# Designing a minibinder for an ATP-binding cassette protein

The target is an ATP-binding cassette domain-containing protein from the Terrabacteria group.

Target sequence: MELHIEKITKIVKNNYLLNNISMNLESGKIYGITGPNGSGKTMLLRALCGFIKLDSGTIKVDGMEIIFNKELPIEIGLIIENPNFNSHHSGLQNLKDLAAINNKIEDEVIINFLDKFGLTEKYNEKVKKYSLGMKQKLGIIQSIMEDQQLILLDEPTNALDKDSVILFKNIMLELKHRDKLIIIVSHNEGVLQELCDEIYDINLGKIGIKE

Starting binder sequence: MSKEKREILENAAKIIDEEADKNPLSKEVAEILADKNFGKKSASKILELKEKSVKKGLPMDGGLLLKVINLLFKR

Co-folded model of the target and the binder:
Amino acid sequence: MELHIEKITKIVKNNYLLNNISMNLESGKIYGITGPNGSGKTMLLRALCGFIKLDSGTIKVDGMEIIFNKELPIEIGLIIENPNFNSHHSGLQNLKDLAAINNKIEDEVIINFLDKFGLTEKYNEKVKKYSLGMKQKLGIIQSIMEDQQLILLDEPTNALDKDSVILFKNIMLELKHRDKLIIIVSHNEGVLQELCDEIYDINLGKIGIKE
Amino acid sequence: MSKEKREILENAAKIIDEEADKNPLSKEVAEILADKNFGKKSASKILELKEKSVKKGLPMDGGLLLKVINLLFKR
Repeated sequence: MELHIEKITKIVKNNYLLNNISMNLESGKIYGITGPNGSGKTMLLRALCGFIKLDSGTIKVDGMEIIFNKELPIEIGLIIENPNFNSHHSGLQNLKDLAAINNKIEDEVIINFLDKFGLTEKYNEKVKKYSLGMKQKLGIIQSIMEDQQLILLDEPTNALDKDSVILFKNIMLELKHRDKLIIIVSHNEGVLQELCDEIYDINLGKIGIKE
Repeated sequence: MSKEKREILENAAKIIDEEADKNPLSKEVAEILADKNFGKKSASKILELKEKSVKKGLPMDGGLLLKVINLLFKR
């Protein structure tokens, strides 16, 4: 799978949030995006998942254009904004409800991911009782549990303890070896350096290669 | 739309409605999802509300919303 971003621009209230960005990305790699707050990191992810209308430029996945208000050409796993769950339902029930939207996976797949993230003893507890880190783990699981081809993660290691960051890294490497295209936005350069094949820096809406 | 899928959309509407105090555009999205007369126009309306929320700098859960929008486009 190839992702071609060609000269994309987004202007909001006279500010260039994306400014003539071009990138060529391919499956089987993990890409990192870093930069200061307000630099365009999250806005780039919004463009890739069809949440914004570009002022100019194109995004194509294997030649199929991502167009605002049209069905996406591929399945996208997404963390953007803070993931919300039904606080009165268990972690397992929340993920089952999300999986039922597409009806592509069995409950055993969901339980496997919960186990991988160390939630084996906790997934029947109500999300109301979950720590921020446990909610973040649910957010990661929902973004990857349905065999999504393009995986877009905005600050996925926030609220994770050190052991959980290691688990996250191992799962990202497994997905990379399954030929997924993974894009991680993070201010944590240590995680990006250890995990990503290529790292980009975004500043004032413009992108450059950091490595 | 099957009865099962309608129940899924109603649950999604409840989750999104919990954001309404912090983002009134989430209230409008929740109302669209709870409406029994939805379709591809509903997906387009929700995307317009999401983009408006982005322009206003208001939070709206993107992961759940993407799944719901994709379901509505395939209807």

Structures and outcomes here are computed rather than measured, so every effect on binding is a prediction.

## Step 1

What does N11→I/K50→R/V54→S/K74→R do to the starting design?

Result: The variant is predicted to bind far worse, so the starting design remains the current lead. On binder helix 3, V54 packed against target M43 and R46, whereas serine hydrogen-bonds to target R46 and E81. Binder R50 pairs with target E81 but sits near the like charge of target R46, and binder I11 loses the hydrogen bond to target N86. Lost nonpolar packing may outweigh the new polar contacts, though no substitution is tested alone.

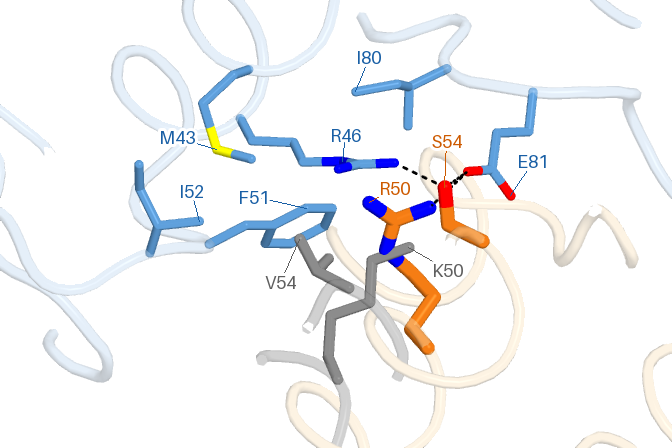
K50→R/V54→S near target M43, R46, F51 and E81, with old side chains gray, new ones orange and target residues blue. Only one of the repeated predictions is pictured each time, with dashes for its possible hydrogen bonds; only those that persist from model to model count as bonds in the text.

## Step 2

How does I15→V/S44→D/G63→V compare with the current lead?

Result: It is a poorer predicted binder and is dropped. On binder helix 1, V15 keeps isoleucine's contacts with target N84, F85 and N86. Binder V63 reaches target L78 and P83, while nearby binder D61 loses its packing against P83. A branched side chain may fit awkwardly at the start of helix 4, but the contacts give no clear cause.

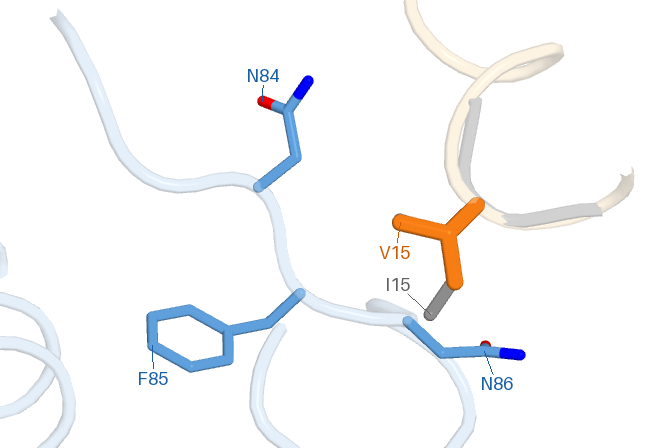
I15→V beside target N84, F85 and N86.

## Step 3

What follows from D61→E/L65→F?

Result: The pair is predicted to bind much worse, and neither substitution is kept. In the binder loop before helix 4, D61 lay against target P83 and N84 and hydrogen-bonded to the N84 backbone. Glutamate retains only the packing with N84, suggesting that length matters as well as charge. Binder F65 adds contact with target F51, though its bulk could also be part of the problem.

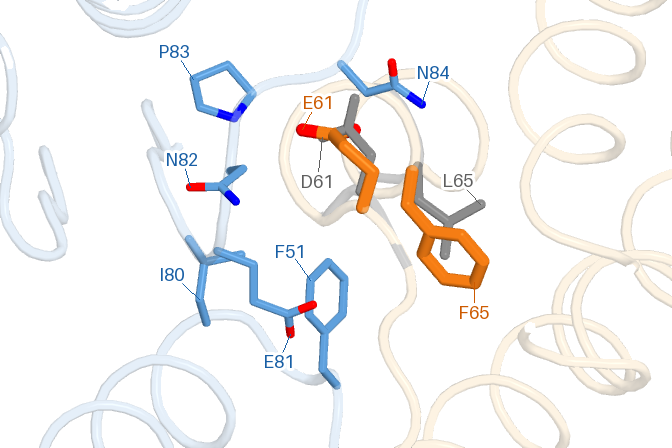
D61→E/L65→F with target F51, P83 and N84.

## Step 4

How does the binder fare with S44→H/L47→Q/G62→K/F73→N?

Result: It is a far poorer predicted binder and is discarded. It cannot be placed reliably on the target, so only the old contacts offer clues. Binder L47 rested on target F51, F68 and N69, binder F73 covered target N69 to E71, and binder G62 made a backbone hydrogen bond with target I80. Polar replacements may weaken that packing, and lysine may not fit where glycine did.

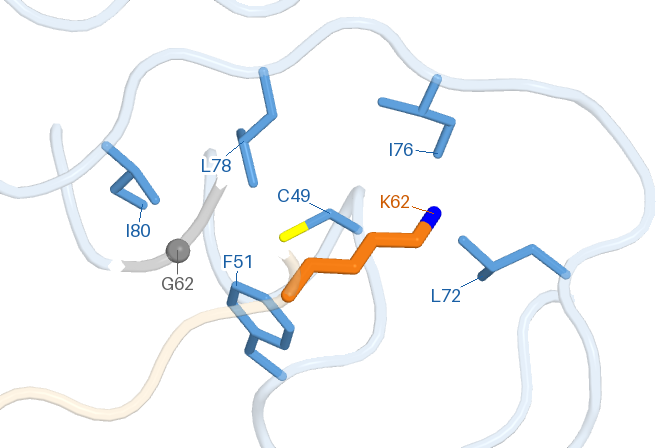
G62→K, laid onto the earlier design's pose, near target F51, L78 and I80.

## Step 5

What is the effect of I15→T/E18→P/L47→N?

Result: This design is predicted to bind far worse, leaving the current lead in place. Its position on the target is uncertain. Threonine and asparagine offer less nonpolar surface where binder I15 met target N84 to N86 and binder L47 met target F51 and F68. Proline, which lacks a backbone hydrogen-bond donor, may also disturb helix 1.

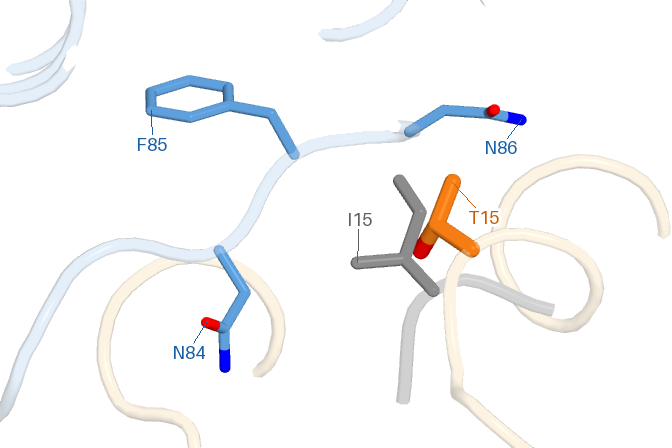
I15→T, superimposed on the earlier design's pose, beside target N84, F85 and N86.

## Step 6

Where does I8→A/G39→N/G63→A leave the design?

Result: It is predicted to bind better and becomes the current lead. Binder A8 gives up most of isoleucine's packing with target A100 and I101, binder N39 has no lasting contact, and binder A63 only grazes target L78, I80 and Q142. Elsewhere, binder K74 gains a salt bridge to target E75. The contacts explain little here; alanine may stabilize helix 4 better than flexible glycine.

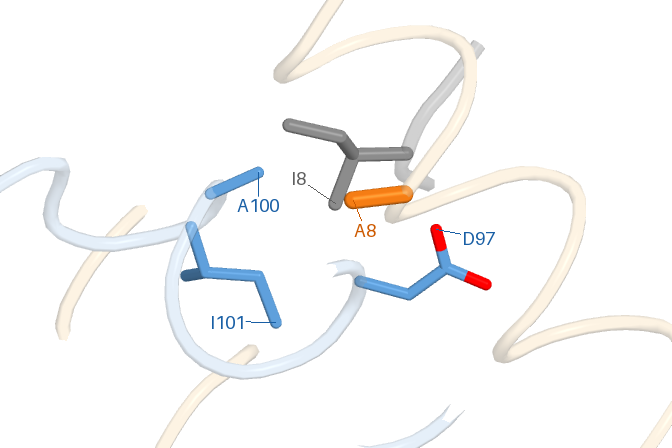
I8→A facing target D97, A100 and I101.

## Step 7

What happens with K50→S/D61→M?

Result: The variant is a much poorer predicted binder and is set aside. In the current lead, binder K50 lies on target F51 and forms a salt bridge with target E81; short serine loses both. Binder M61 touches target F85 in place of aspartate's contacts with target P83 and the N84 backbone. Either substitution could account for the decline.

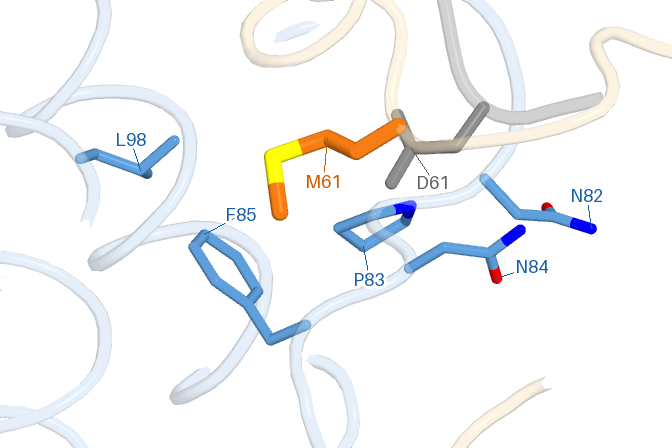
D61→M near target P83, N84 and F85.

## Step 8

How does L9→I/P59→H affect the prediction?

Result: The design is a better predicted binder, and both substitutions carry forward. Binder P59 had no stable contact, but histidine in this loop packs against target E81 and hydrogen-bonds to its backbone. Binder position 9 makes no steady contact either way. Histidine's ability to both pack and bond offers a plausible explanation, although an internal effect of I9 cannot be excluded.

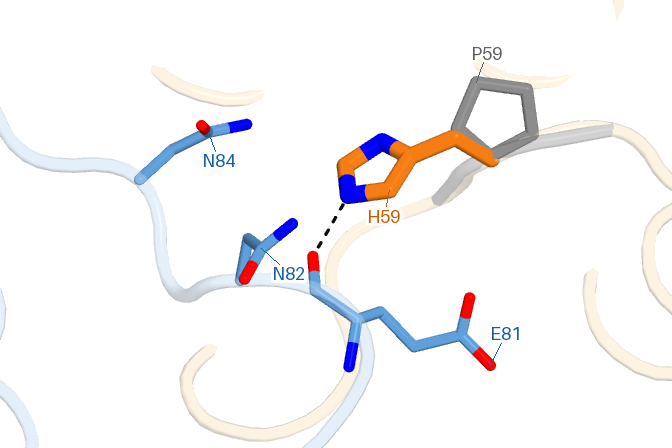
P59→H alongside target E81, N82 and N84.

## Step 9

What comes of G62→F/A63→M/L66→V?

Result: The combination is predicted to bind far worse and is not retained. Binder F62 presses against target R46, F51 and I80, and binder M63 extends beyond target P83 to F85 and Q142. Meanwhile, binder V66 loses leucine's reach to target I76. Added contact need not mean a better fit: bulk at the start of helix 4 may keep it from seating properly.

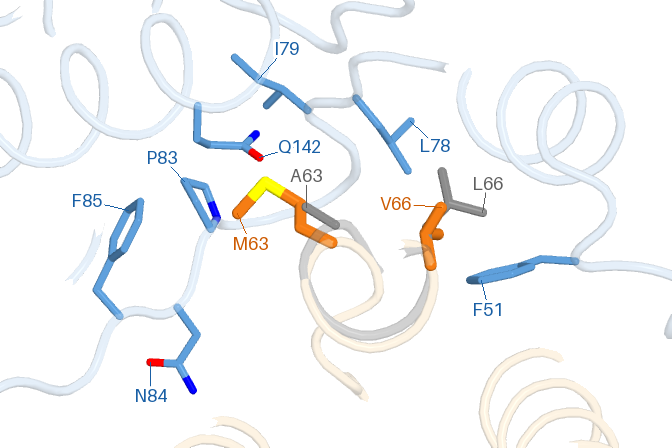
A63→M/L66→V among target F51, L78, P83, F85 and Q142.

## Step 10

How does the current lead respond to N11→K/E48→G/G62→Q?

Result: The variant is a far poorer predicted binder, with no dependable bound arrangement, and is dropped. Binder N11 had hydrogen-bonded to target N86 and D97, and binder E48 to target N69. Besides putting those bonds at risk, the substitutions may loosen helix 3 with glycine and crowd target F51, L78 and I80 with glutamine.

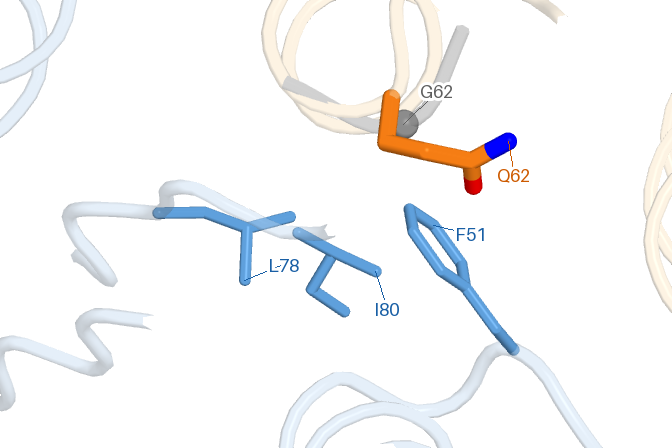
G62→Q next to target F51, L78 and I80.

## Step 11

What does A12→F/L64→M do?

Result: The design is predicted to bind about as well as the current lead, which stays. Binder F12 reaches target D97, L98 and I101, where alanine had no steady contact, and binder M64 settles against target L98, which leucine only brushed. Binder A63 loses contact with target P83. This patch seems to accept large nonpolar side chains without a clear net benefit.

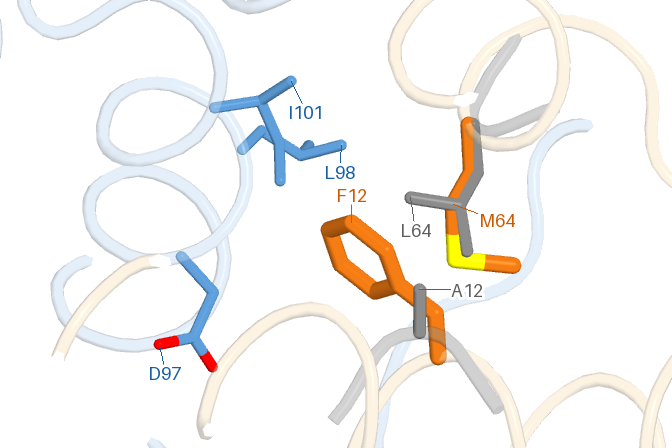
A12→F/L64→M opposite target D97, L98 and I101.

## Step 12

How does E51→M/A63→Y/F73→R turn out?

Result: It is predicted to bind much worse and goes no further. Binder M51 keeps contact with target F68 but loses glutamate's salt bridge to target K10 and hydrogen bond to the target K53 backbone. Binder Y63 spreads over target L78, P83, L98 and Q142, while binder R73 gains hydrogen bonding to target N69 but leaves target E71. Lost charge pairing and crowding are both plausible causes.

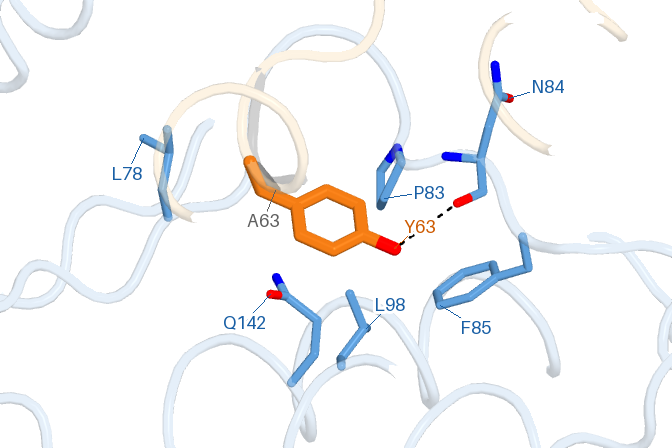
A63→Y amid target L78, P83, N84, L98 and Q142.

## Step 13

What is the outcome of K14→E/V54→I/L64→M/N70→Q?

Result: This is a better predicted binder, and it takes over as the current lead. Binder I54 keeps valine's contacts with target M43 and R46 and also reaches nonpolar target F51 and I52. Binder E14 gains a hydrogen bond to target N86, and binder M64 packs against target L98. Binder Q70, longer than asparagine, lies on target L72 and bonds to its backbone. Modest gains in reach may add up, but no single substitution can be credited.

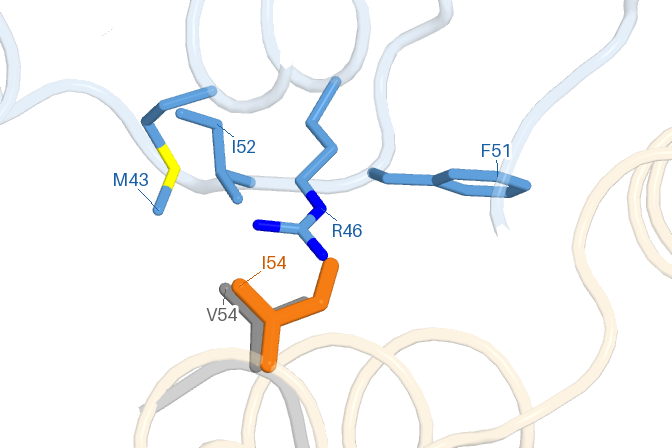
V54→I with target M43, R46, F51 and I52.

## Step 14

How does S26→A/K74→R compare?

Result: Predicted binding is essentially unchanged, and the pair is not adopted. Binder position 26, on helix 2, has no steady contact before or after. Binder R74 keeps lysine's packing with target E71, adding a salt bridge to it and a hydrogen bond to target N102. Near the chain's end, flexibility and competition from water may make such bonds worth little.

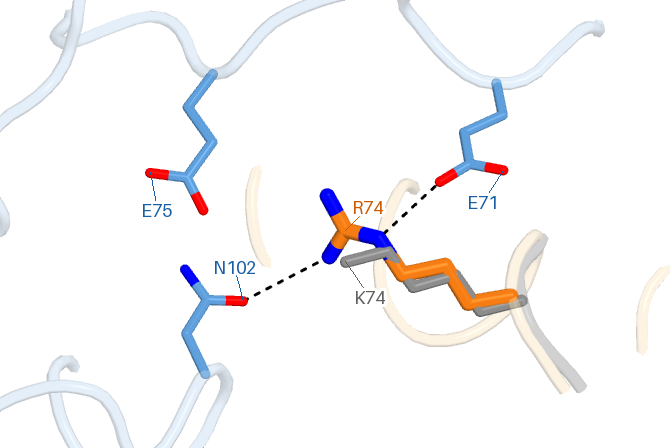
K74→R near target E71, E75 and N102.

## Step 15

What follows from I54→V/H59→F/K67→A?

Result: The variant is predicted to bind worse, so the current lead stands. Binder V54 no longer reaches target F51. Binder F59 lies against target E81, N82 and N84, but its ring cannot make histidine's hydrogen bond. On helix 4, binder A67 still touches target I101 yet lacks lysine's salt bridge to target E146. Any of these losses could contribute.

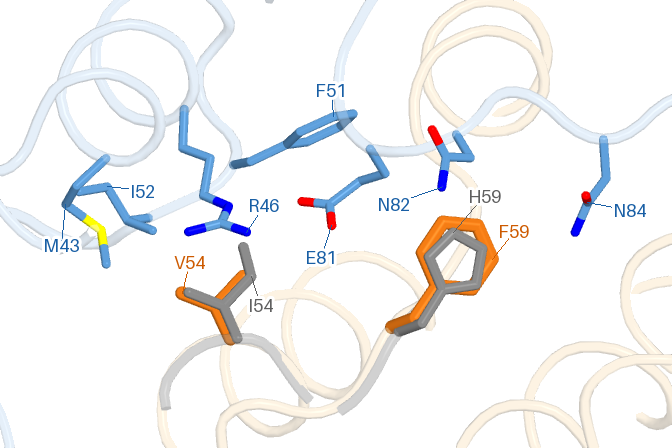
I54→V/H59→F with target M43, R46, F51, E81, N82 and N84.

## Step 16

What happens with N11→R/A12→F/F73→L?

Result: The design is a comparable predicted binder and does not replace the current lead. Binder R11 trades asparagine's hydrogen bonds with target H89 and D97 for packing and a salt bridge to D97. Binder F12 again covers target D97, L98 and I101, and binder L73 preserves contact with target N69 to E71. Binder E19 and D61 lose their hydrogen bonds to target N84, perhaps offsetting the gains.

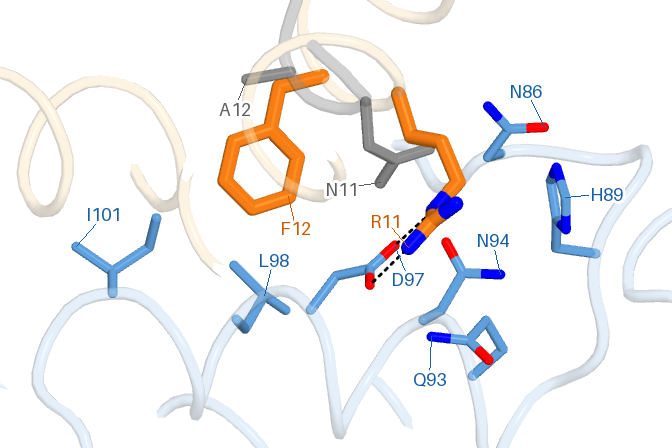
N11→R/A12→F beside target N86, H89, D97, L98 and I101.

## Step 17

How does the binder fare with A8→E/S44→D/A63→T/M64→I?

Result: It is predicted to bind far worse, and the substitutions are discarded. Binder E8 brings a negative charge close to target D97, which loses its hydrogen bond with binder N11. Binder I64 only skims target L98, while binder T63 exchanges packing with target L78 for P83 and bonds to the target I80 backbone. Charge repulsion may contribute, as may placing β-branched residues side by side in helix 4.

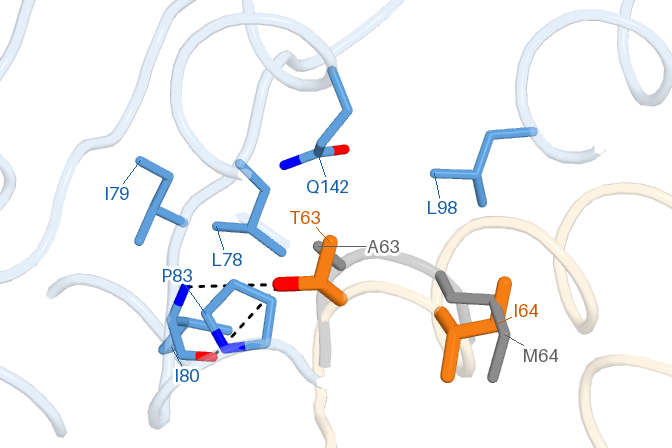
A63→T/M64→I near target L78, I80, P83 and L98.

## The resulting design

The best design comes from step 13 and is predicted to bind far better than the start. It carries I8→A/G39→N/G63→A from step 6, L9→I/P59→H from step 8 and K14→E/V54→I/L64→M/N70→Q from step 13.

Final binder sequence: MSKEKREAIENAAEIIDEEADKNPLSKEVAEILADKNFNKKSASKILELKEKSIKKGLHMDGAMLLKVIQLLFKR

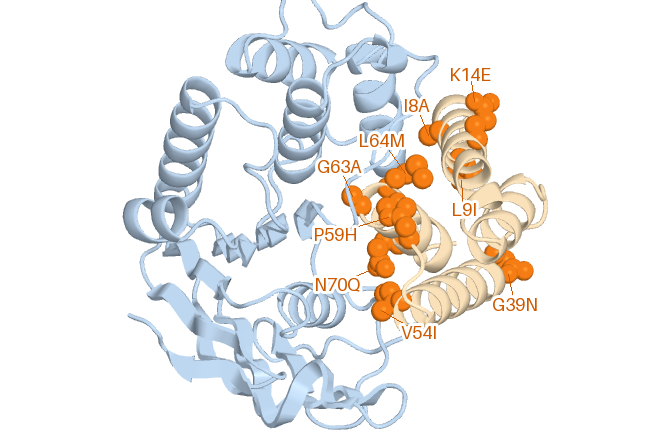
The whole final complex, with the target pale blue, the binder pale orange and side chains that differ from the start as orange spheres.

## What this target wants from a binder

Because substitutions always came in groups, preferences at single positions are inferences. The predictions favor nonpolar coverage of target F51 and its surroundings by binder L47, I54 and L66. They also favor keeping nonpolar side chains at binder position 15, against target N84 to N86, and position 73, against target N69 to E71, where phenylalanine and leucine both appear acceptable.

Around that packing, the predictions favor complementary charges: binder K50 with target E81, binder E51 with target K10, and binder K67 with target E146. Polar side chains that reach the target backbone, as binder H59, D61 and Q70 do, also seem to suit it, while binder N11 and E14 bond to target N86.

Small residues are favored where helix 4 begins, with glycine at binder position 62 and alanine at 63. Every variant with something larger at either position is a poorer predicted binder, as is every variant replacing binder D61. The predictions also argue against polar residues at binder positions 47 and 54, an acidic residue at position 8 beside target D97, and new proline or glycine within helices. Extra contacts from binder positions 12 and 74 appear tolerated but bring no clear predicted gain.